# Mutations in a minibinder against a Eubacterium YraN family protein

The target is a YraN family protein from Eubacterium.

Target sequence: MNRRNIGSLYEEIAVNYLKDNNYTIIEQNFRCKAGEIDIIAFKDGILRFVEVKYRKDTKYGYAVSAVTDHKKHRLEKAAMWYLNIHSEFQEMQCSFDVIAIQGDNVEYIFNSFSSF

Starting binder: SLKERFKKLEKLVHKAVSGEAKKSPSIPPSTVSFVYSVMDKVNNEESLESLSAEELFNYMKEIYERLKDHPYVSDMVIYVYNKFKKLFEAQ

This is the structural model for those sequences.
């Protein structure tokens, strides 16, 4: 018996948020050997690699930060892979963004990595 | 070359349009078919070589006119159109 993945529900919420704010969705759930990207979107001349996070109240403490650091590295590697295979985006400005969902609240965090 | 630049820009529009078309019928089928047909023309070397700069501009302008007001793909379409227009005018 298959049940709907809770992660896919939050991804759907994130996609709807992006569309309501006039983002163009380029691709979802990109996977490669180096990692994965939840959502690839475009707005204002910027290709945006978006990670979707679900935050519970105080459960996002120190352990979440450590996992986030490793996931940031894998996201960067996956983005580099994506750009290597899609030359049409290679001259475009890029950013790494986060959509954090907590209850009914959706927070969009632009350019959460400064080093890309 | 202008033709190589058109091909890359058309790929951007094609990816945006195909991504949206997979998820909803928000883009009229005739517009999806037009974008796909332009992509097919530029992927064929003989066809691409036969197209003039004005014909390439007219394709890009038609895509722009059809999609400039679309809620989800217009930002990409406007970006691409403005980029190609500058290249065309610099010829």
């Amino acid at each position: 018996m298959n049940r709907r993945n809770i992660g896919s529900l939050y991804e759907e919420i994130a996609v709807n948020y992006l569309k309501d704010n006039n983002y163009t969705i380029i691709e979802q759930n990109f996977r490669c050997k180096a990692g994965e990207i939840d959502i690839i979107a475009f707005k204002d001349g910027i290709l945006r690699f978006v990670e979707v996070k679900y935050r519970k109240d105080t459960k996002y403490g120190y352990a979440v930060s450590a996992v986030t650091d490793h996931k940031k590295h894998r996201l960067e590697k996956a983005a580099m892979w994506y750009l290597n295979i899609h030359s049409e985006f290679q001259e475009m400005q890029c950013s790494f963004d986060v959509i954090a969902i907590q209850g009914d609240n959706v927070e969009y965090i632009f350019n959460s990595f400064s080093s890309f | 070359s202008l033709k190589e630049r058109f091909k890359k820009l058309e790929k951007l529009v094609h990816k945006a349009v195909s991504g949206e078309a997979k998820k909803s019928p928000s883009i009229p089928p005739s517009t999806v078919s037009f974008v796909y047909s332009v992509m097919d023309k530029v992927n064929n070397e003989e066809s691409l070589e036969s197209l003039s700069a004005e014909e390439l501009f007219n394709y890009m302008k038609e895509i722009y006119e059809r999609l400039k007001d679309h809620p989800y793909v217009s930002d990409m379409v406007i970006y691409v159109y403005n980029k190609f227009k500058k290249l065309f005018e610099a010829q």

All structures and binding changes described here are computed predictions, not laboratory measurements.

## P71→R

From what the model says, P71→R likely diminishes binding greatly relative to the starting binder, which remains the reference. Binder P71 lies in a loop, and its backbone hydrogen-bonds to target N22. With arginine, the binder cannot be placed reliably. Proline's rigid ring may hold the loop in the shape this bond requires.

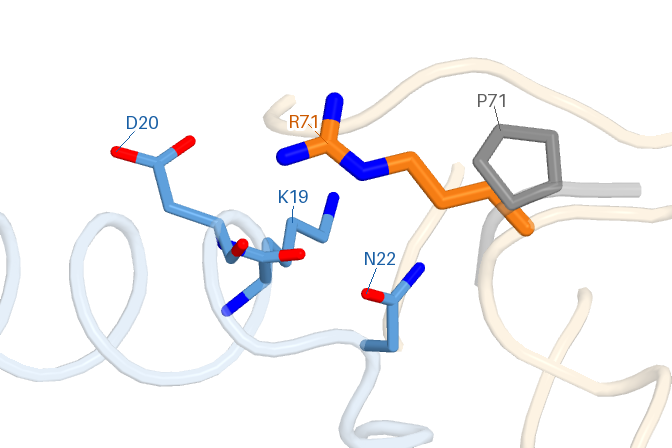
P71→R is overlaid on the reference pose near target K19, D20 and N22, with the old side chain gray, the new one orange and target residues blue. Each close-up shows one of several predicted models, with close polar atoms joined by dashes; a bond that most other predictions lack is treated as absent in the text.

## V73→P

In our computational screen, V73→P is predicted to weaken binding sharply and is not kept. Binder V73, at the start of helix 5, only grazes target T24, yet the candidate has no dependable pose. So slight a contact does not explain the loss; proline may instead distort the neighboring backbone.

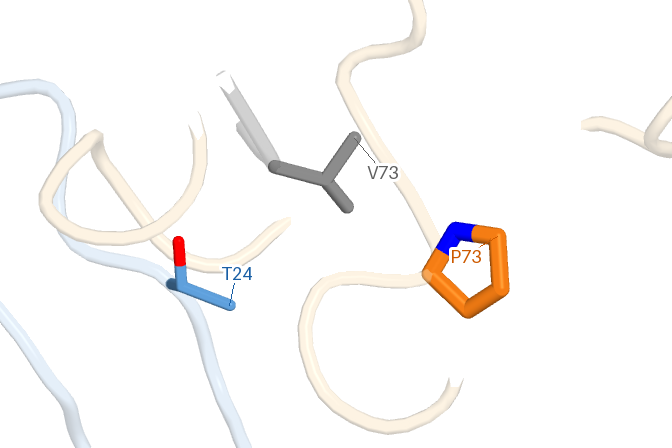
V73→P is overlaid on the reference pose beside target T24.

## D75→K

For the D75→K candidate, predicted binding deteriorates severely, and the reference stands. Binder D75, in helix 5, rests against target F42 and K43 and hydrogen-bonds to the backbone of D44, despite that residue's like charge. Lysine might seem a better partner for D44, but yields no reliable complex. The backbone bond may matter more than the repulsion.

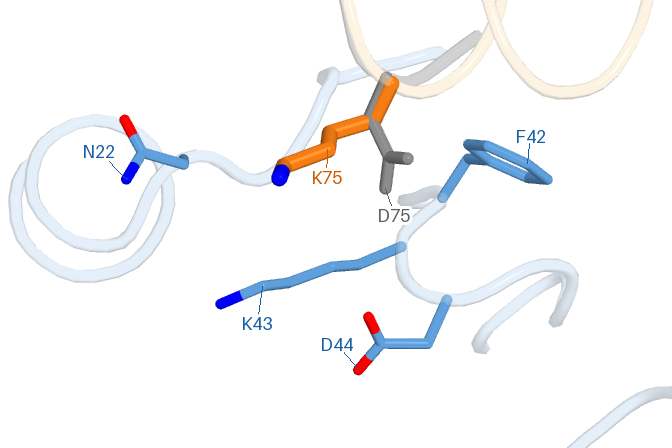
D75→K is shown with target N22, F42, K43 and D44.

## L12→K

The model suggests that L12→K greatly diminishes binding, so it is discarded. Binder L12, in helix 1, packs against target E88, F89 and M92, whereas the lysine candidate finds no convincing placement. Although E88 is acidic, a long, charged side chain probably fits poorly against the nonpolar F89 and M92.

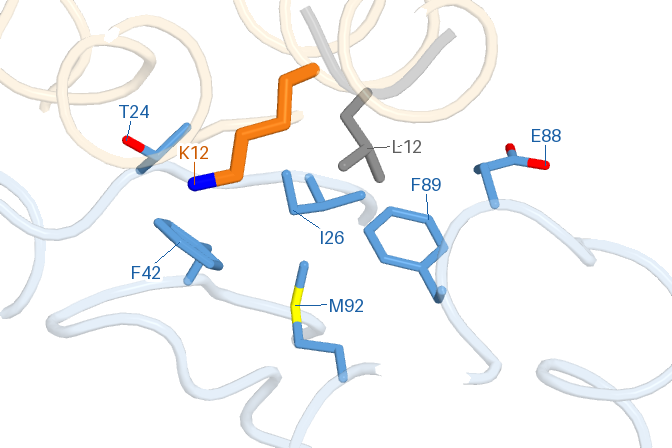
L12→K is overlaid on the reference pose near target E88, F89 and M92.

## Y79→R

The screen predicts much weaker binding for Y79→R, which is dropped. Binder Y79, in helix 5, lies against target F42, G45 and M92. With arginine, the pose becomes uncertain. This largely nonpolar patch plausibly suits an aromatic ring better than a charge that is costly to shield from water.

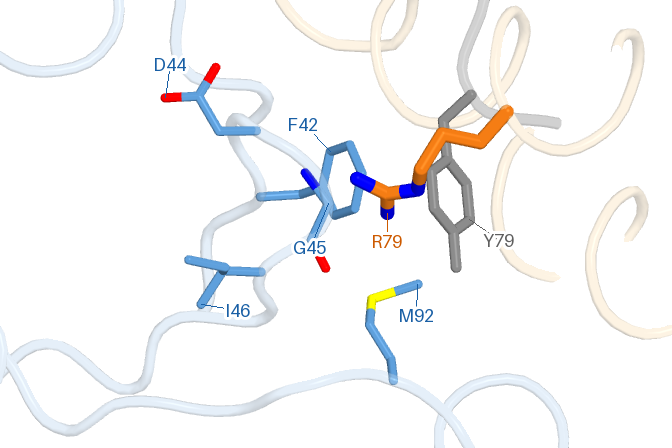
Y79→R is overlaid on the reference pose near target F42, G45 and M92.

## K8→G

With K8→G, modelled binding deteriorates, and lysine is retained. Binder K8, in helix 1, brushes target S87 and E88; glycine keeps only a marginal contact with E88. The cost may come from glycine's tendency to destabilize helices, or from removing a positive charge near E88.

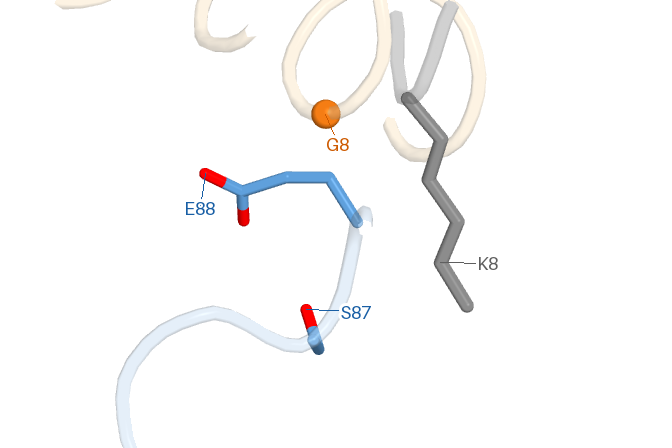
K8→G is shown with target S87 and E88.

## K86→S

According to the model, K86→S likely has little effect on binding, and the reference is unchanged. Neither lysine nor serine at this helix 5 position makes persistent contact with the target, consistent with a site outside the interface.

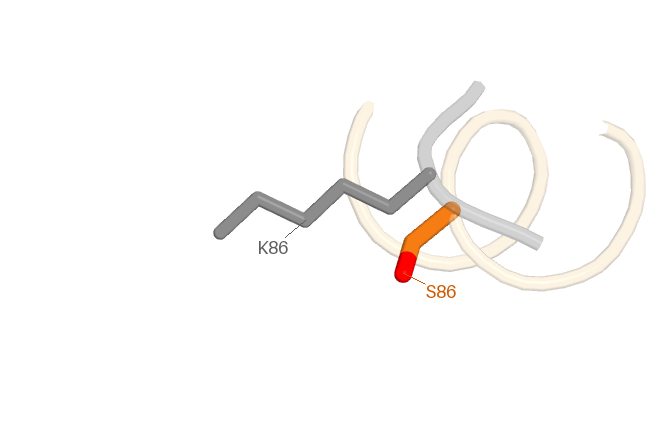
K86→S is shown with no target residue close enough to draw.

## E20→Q

In the screen, E20→Q is predicted to weaken binding and is set aside. Binder E20, in helix 1, forms a salt bridge with target K19. Glutamine has a similar shape but no charge, and hardly reaches K19. The hydrogen bond from binder K23 to target Q28 also disappears. The negative charge appears to help anchor this part of the helix.

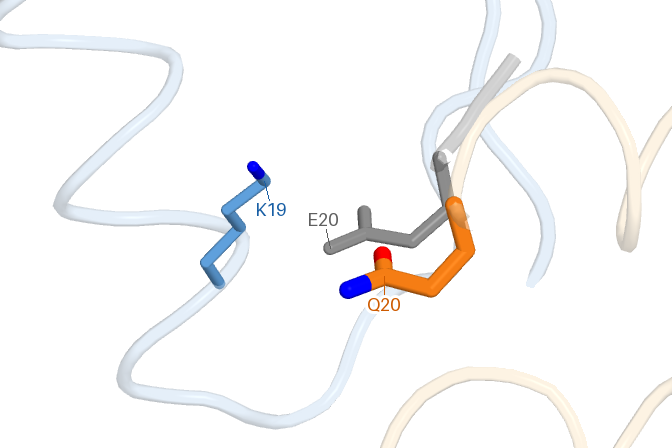
E20→Q is shown with target K19.

## K15→R

For K15→R, predicted binding stays about the same, and the reference keeps lysine. Binder K15, in helix 1, packs against target H86 and F89. Arginine preserves these contacts and adds packing with target I26, a hydrogen bond to H86 and a salt bridge with E88. These additions bring no clear gain, perhaps because exposed polar interactions largely replace ones with water.

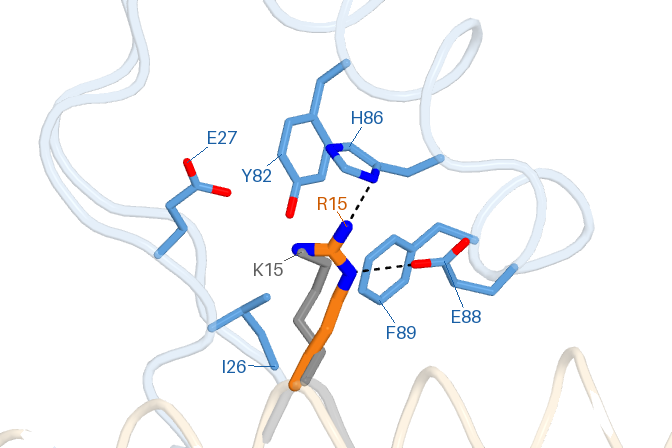
K15→R is shown with target I26, H86, E88 and F89.

## L12→W

The model indicates that L12→W likely diminishes binding, so it is not adopted. Tryptophan keeps leucine's packing against target E88, F89 and M92 and adds a hydrogen bond to the E88 backbone. However, binder K15 leaves target H86 and F89 for a salt bridge with E27, while binder K23 loses its bond to target Q28 and approaches the like-charged K19. The bulky ring may disturb how helix 1 sits.

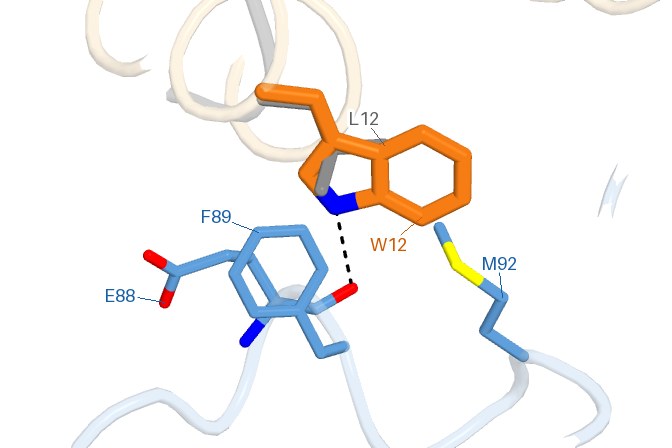
L12→W is shown with target E88, F89 and M92.

## K11→E

Our screen predicts that K11→E weakens binding, and the reference stands. Binder K11, in helix 1, rests against target E88. Glutamate keeps that contact but brings like charges together, the probable source of the penalty.

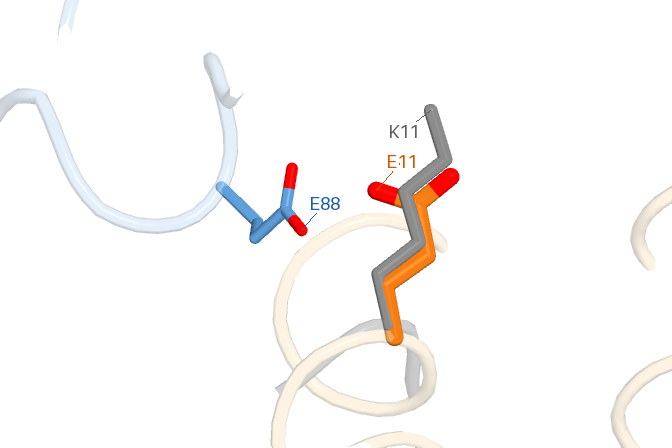
K11→E is shown with target E88.

## G19→N

For the G19→N candidate, predicted binding improves, and it becomes the reference. Binder G19, in helix 1, has no lasting target contact. Asparagine reaches a target strand, hydrogen-bonding to the backbone of I25 and packing against I26, while binder M76 gains contact with target T24. A short amide seems well suited to polar backbone groups that glycine cannot reach.

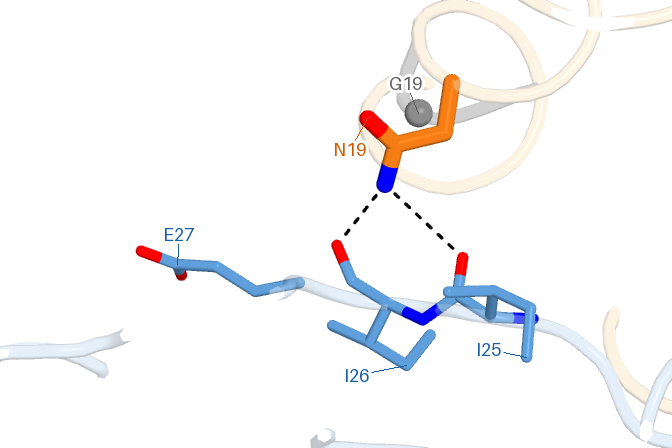
G19→N is shown with target I25, I26 and E27.

## K23→L

From what the model says, K23→L likely enhances binding further, and it joins G19→N in the reference. Binder K23, in helix 1, hydrogen-bonds to target Q28. Leucine gives up that bond and packs against target K19, and the candidate gains a backbone hydrogen bond between binder P71 and target N22. Leucine may benefit from covering the hydrocarbon stem of K19 without bringing a positive charge near it.

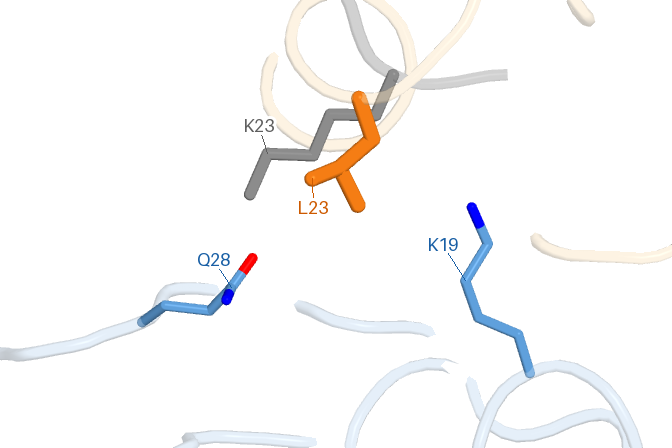
K23→L is shown with target K19 and Q28.

## F84→M

In the screen, F84→M is predicted to weaken binding drastically and is rejected. Binder F84, in helix 5, has no consistent target contact, yet methionine leaves the complex without a reliable pose. Interface contacts do not explain this; the ring may support the binder's own fold.

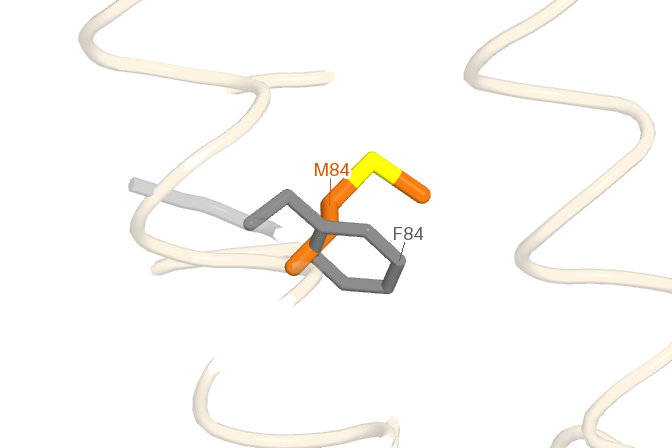
F84→M is shown with no target residue close enough to draw.

## L12→A

With L12→A, modelled binding improves, and the mutation is carried forward with G19→N and K23→L. Alanine still packs against target E88 and F89 but loses leucine's contact with M92. Binder M76 now contacts M92, and binder K11 gains a salt bridge with E88. Together with the lysine and tryptophan results, obtained on the starting binder, this suggests that a small side chain lets neighboring residues settle against the target.

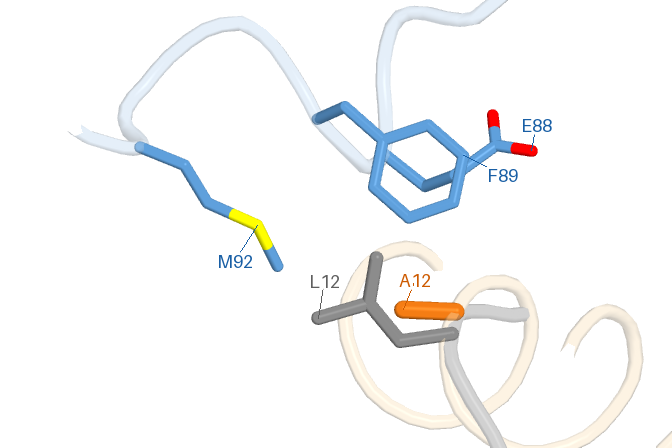
L12→A is shown with target E88, F89 and M92.

## D75→S

The model suggests that D75→S greatly diminishes binding, so aspartate stays. Serine removes the like charge beside target D44, but also loses the hydrogen bond to its backbone and the packing against K43, bonding instead to the backbone of target F42. The pose shifts, breaking both the salt bridge from binder E20 to target K19 and the bond from binder P71 to target N22. As with lysine, the result suggests that aspartate's backbone bond helps position the binder.

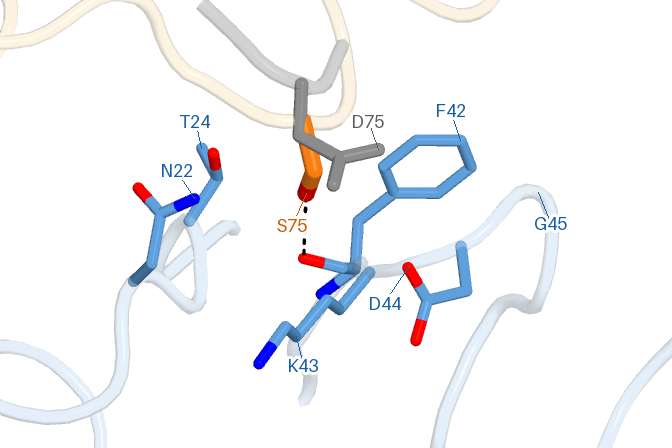
D75→S is shown with target N22, F42, K43 and D44.

## E4→M

The screen predicts essentially unchanged binding for E4→M, which is not retained. Neither glutamate nor methionine at this site near the start of helix 1 contacts the target consistently, so the added nonpolar surface apparently has no partner.

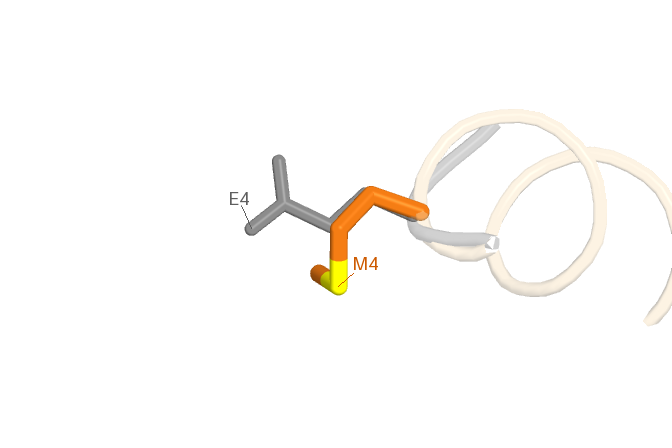
E4→M is shown with no target residue close enough to draw.

## L12→A/G19→N/K23→L

The best design overall carries L12→A/G19→N/K23→L. It is predicted to bind far better than the starting binder, and its interface is modelled with confidence.

Final binder: SLKERFKKLEKAVHKAVSNEAKLSPSIPPSTVSFVYSVMDKVNNEESLESLSAEELFNYMKEIYERLKDHPYVSDMVIYVYNKFKKLFEAQ

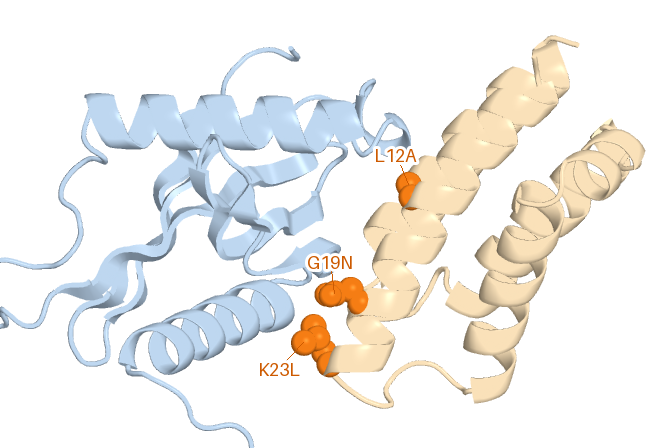
The final complex shows the target in pale blue, the binder in pale orange and the side chains changed by L12→A/G19→N/K23→L as orange spheres.

## What the predictions favor against this target

Binder helix 1, helix 5 and the loop before helix 5 carry the modelled interface. In helix 1, the predictions favor a positive residue at 11 beside target E88, a small nonpolar one at 12 against E88 and F89, and a short amide at 19 for the I25 backbone. Target K19 is best met by an acid at binder position 20 and a nonpolar side chain at 23, where leucine also contacts target I25. Lysine and arginine fare similarly at 15. In the final model, binder K15 and R5 form salt bridges with target E27 and E91, respectively.

In the loop and helix 5, the predictions favor proline at 71 beside target N22, aspartate at 75 for the D44 backbone, and tyrosine at 79 against F42, G45 and M92. Binder Y72 bonds through its backbone to target T24, and binder M76 covers target F42 and M92, though neither is tested by mutation.

The predictions argue against bulk or positive charge at binder position 12, arginine at 71 or 79, an acid at 11, and loss of the acid at 20 or 75, even though D75 sits beside a like charge. They also disfavor glycine at 8, proline at 73 and methionine at 84, where little or no target contact gives warning of the cost.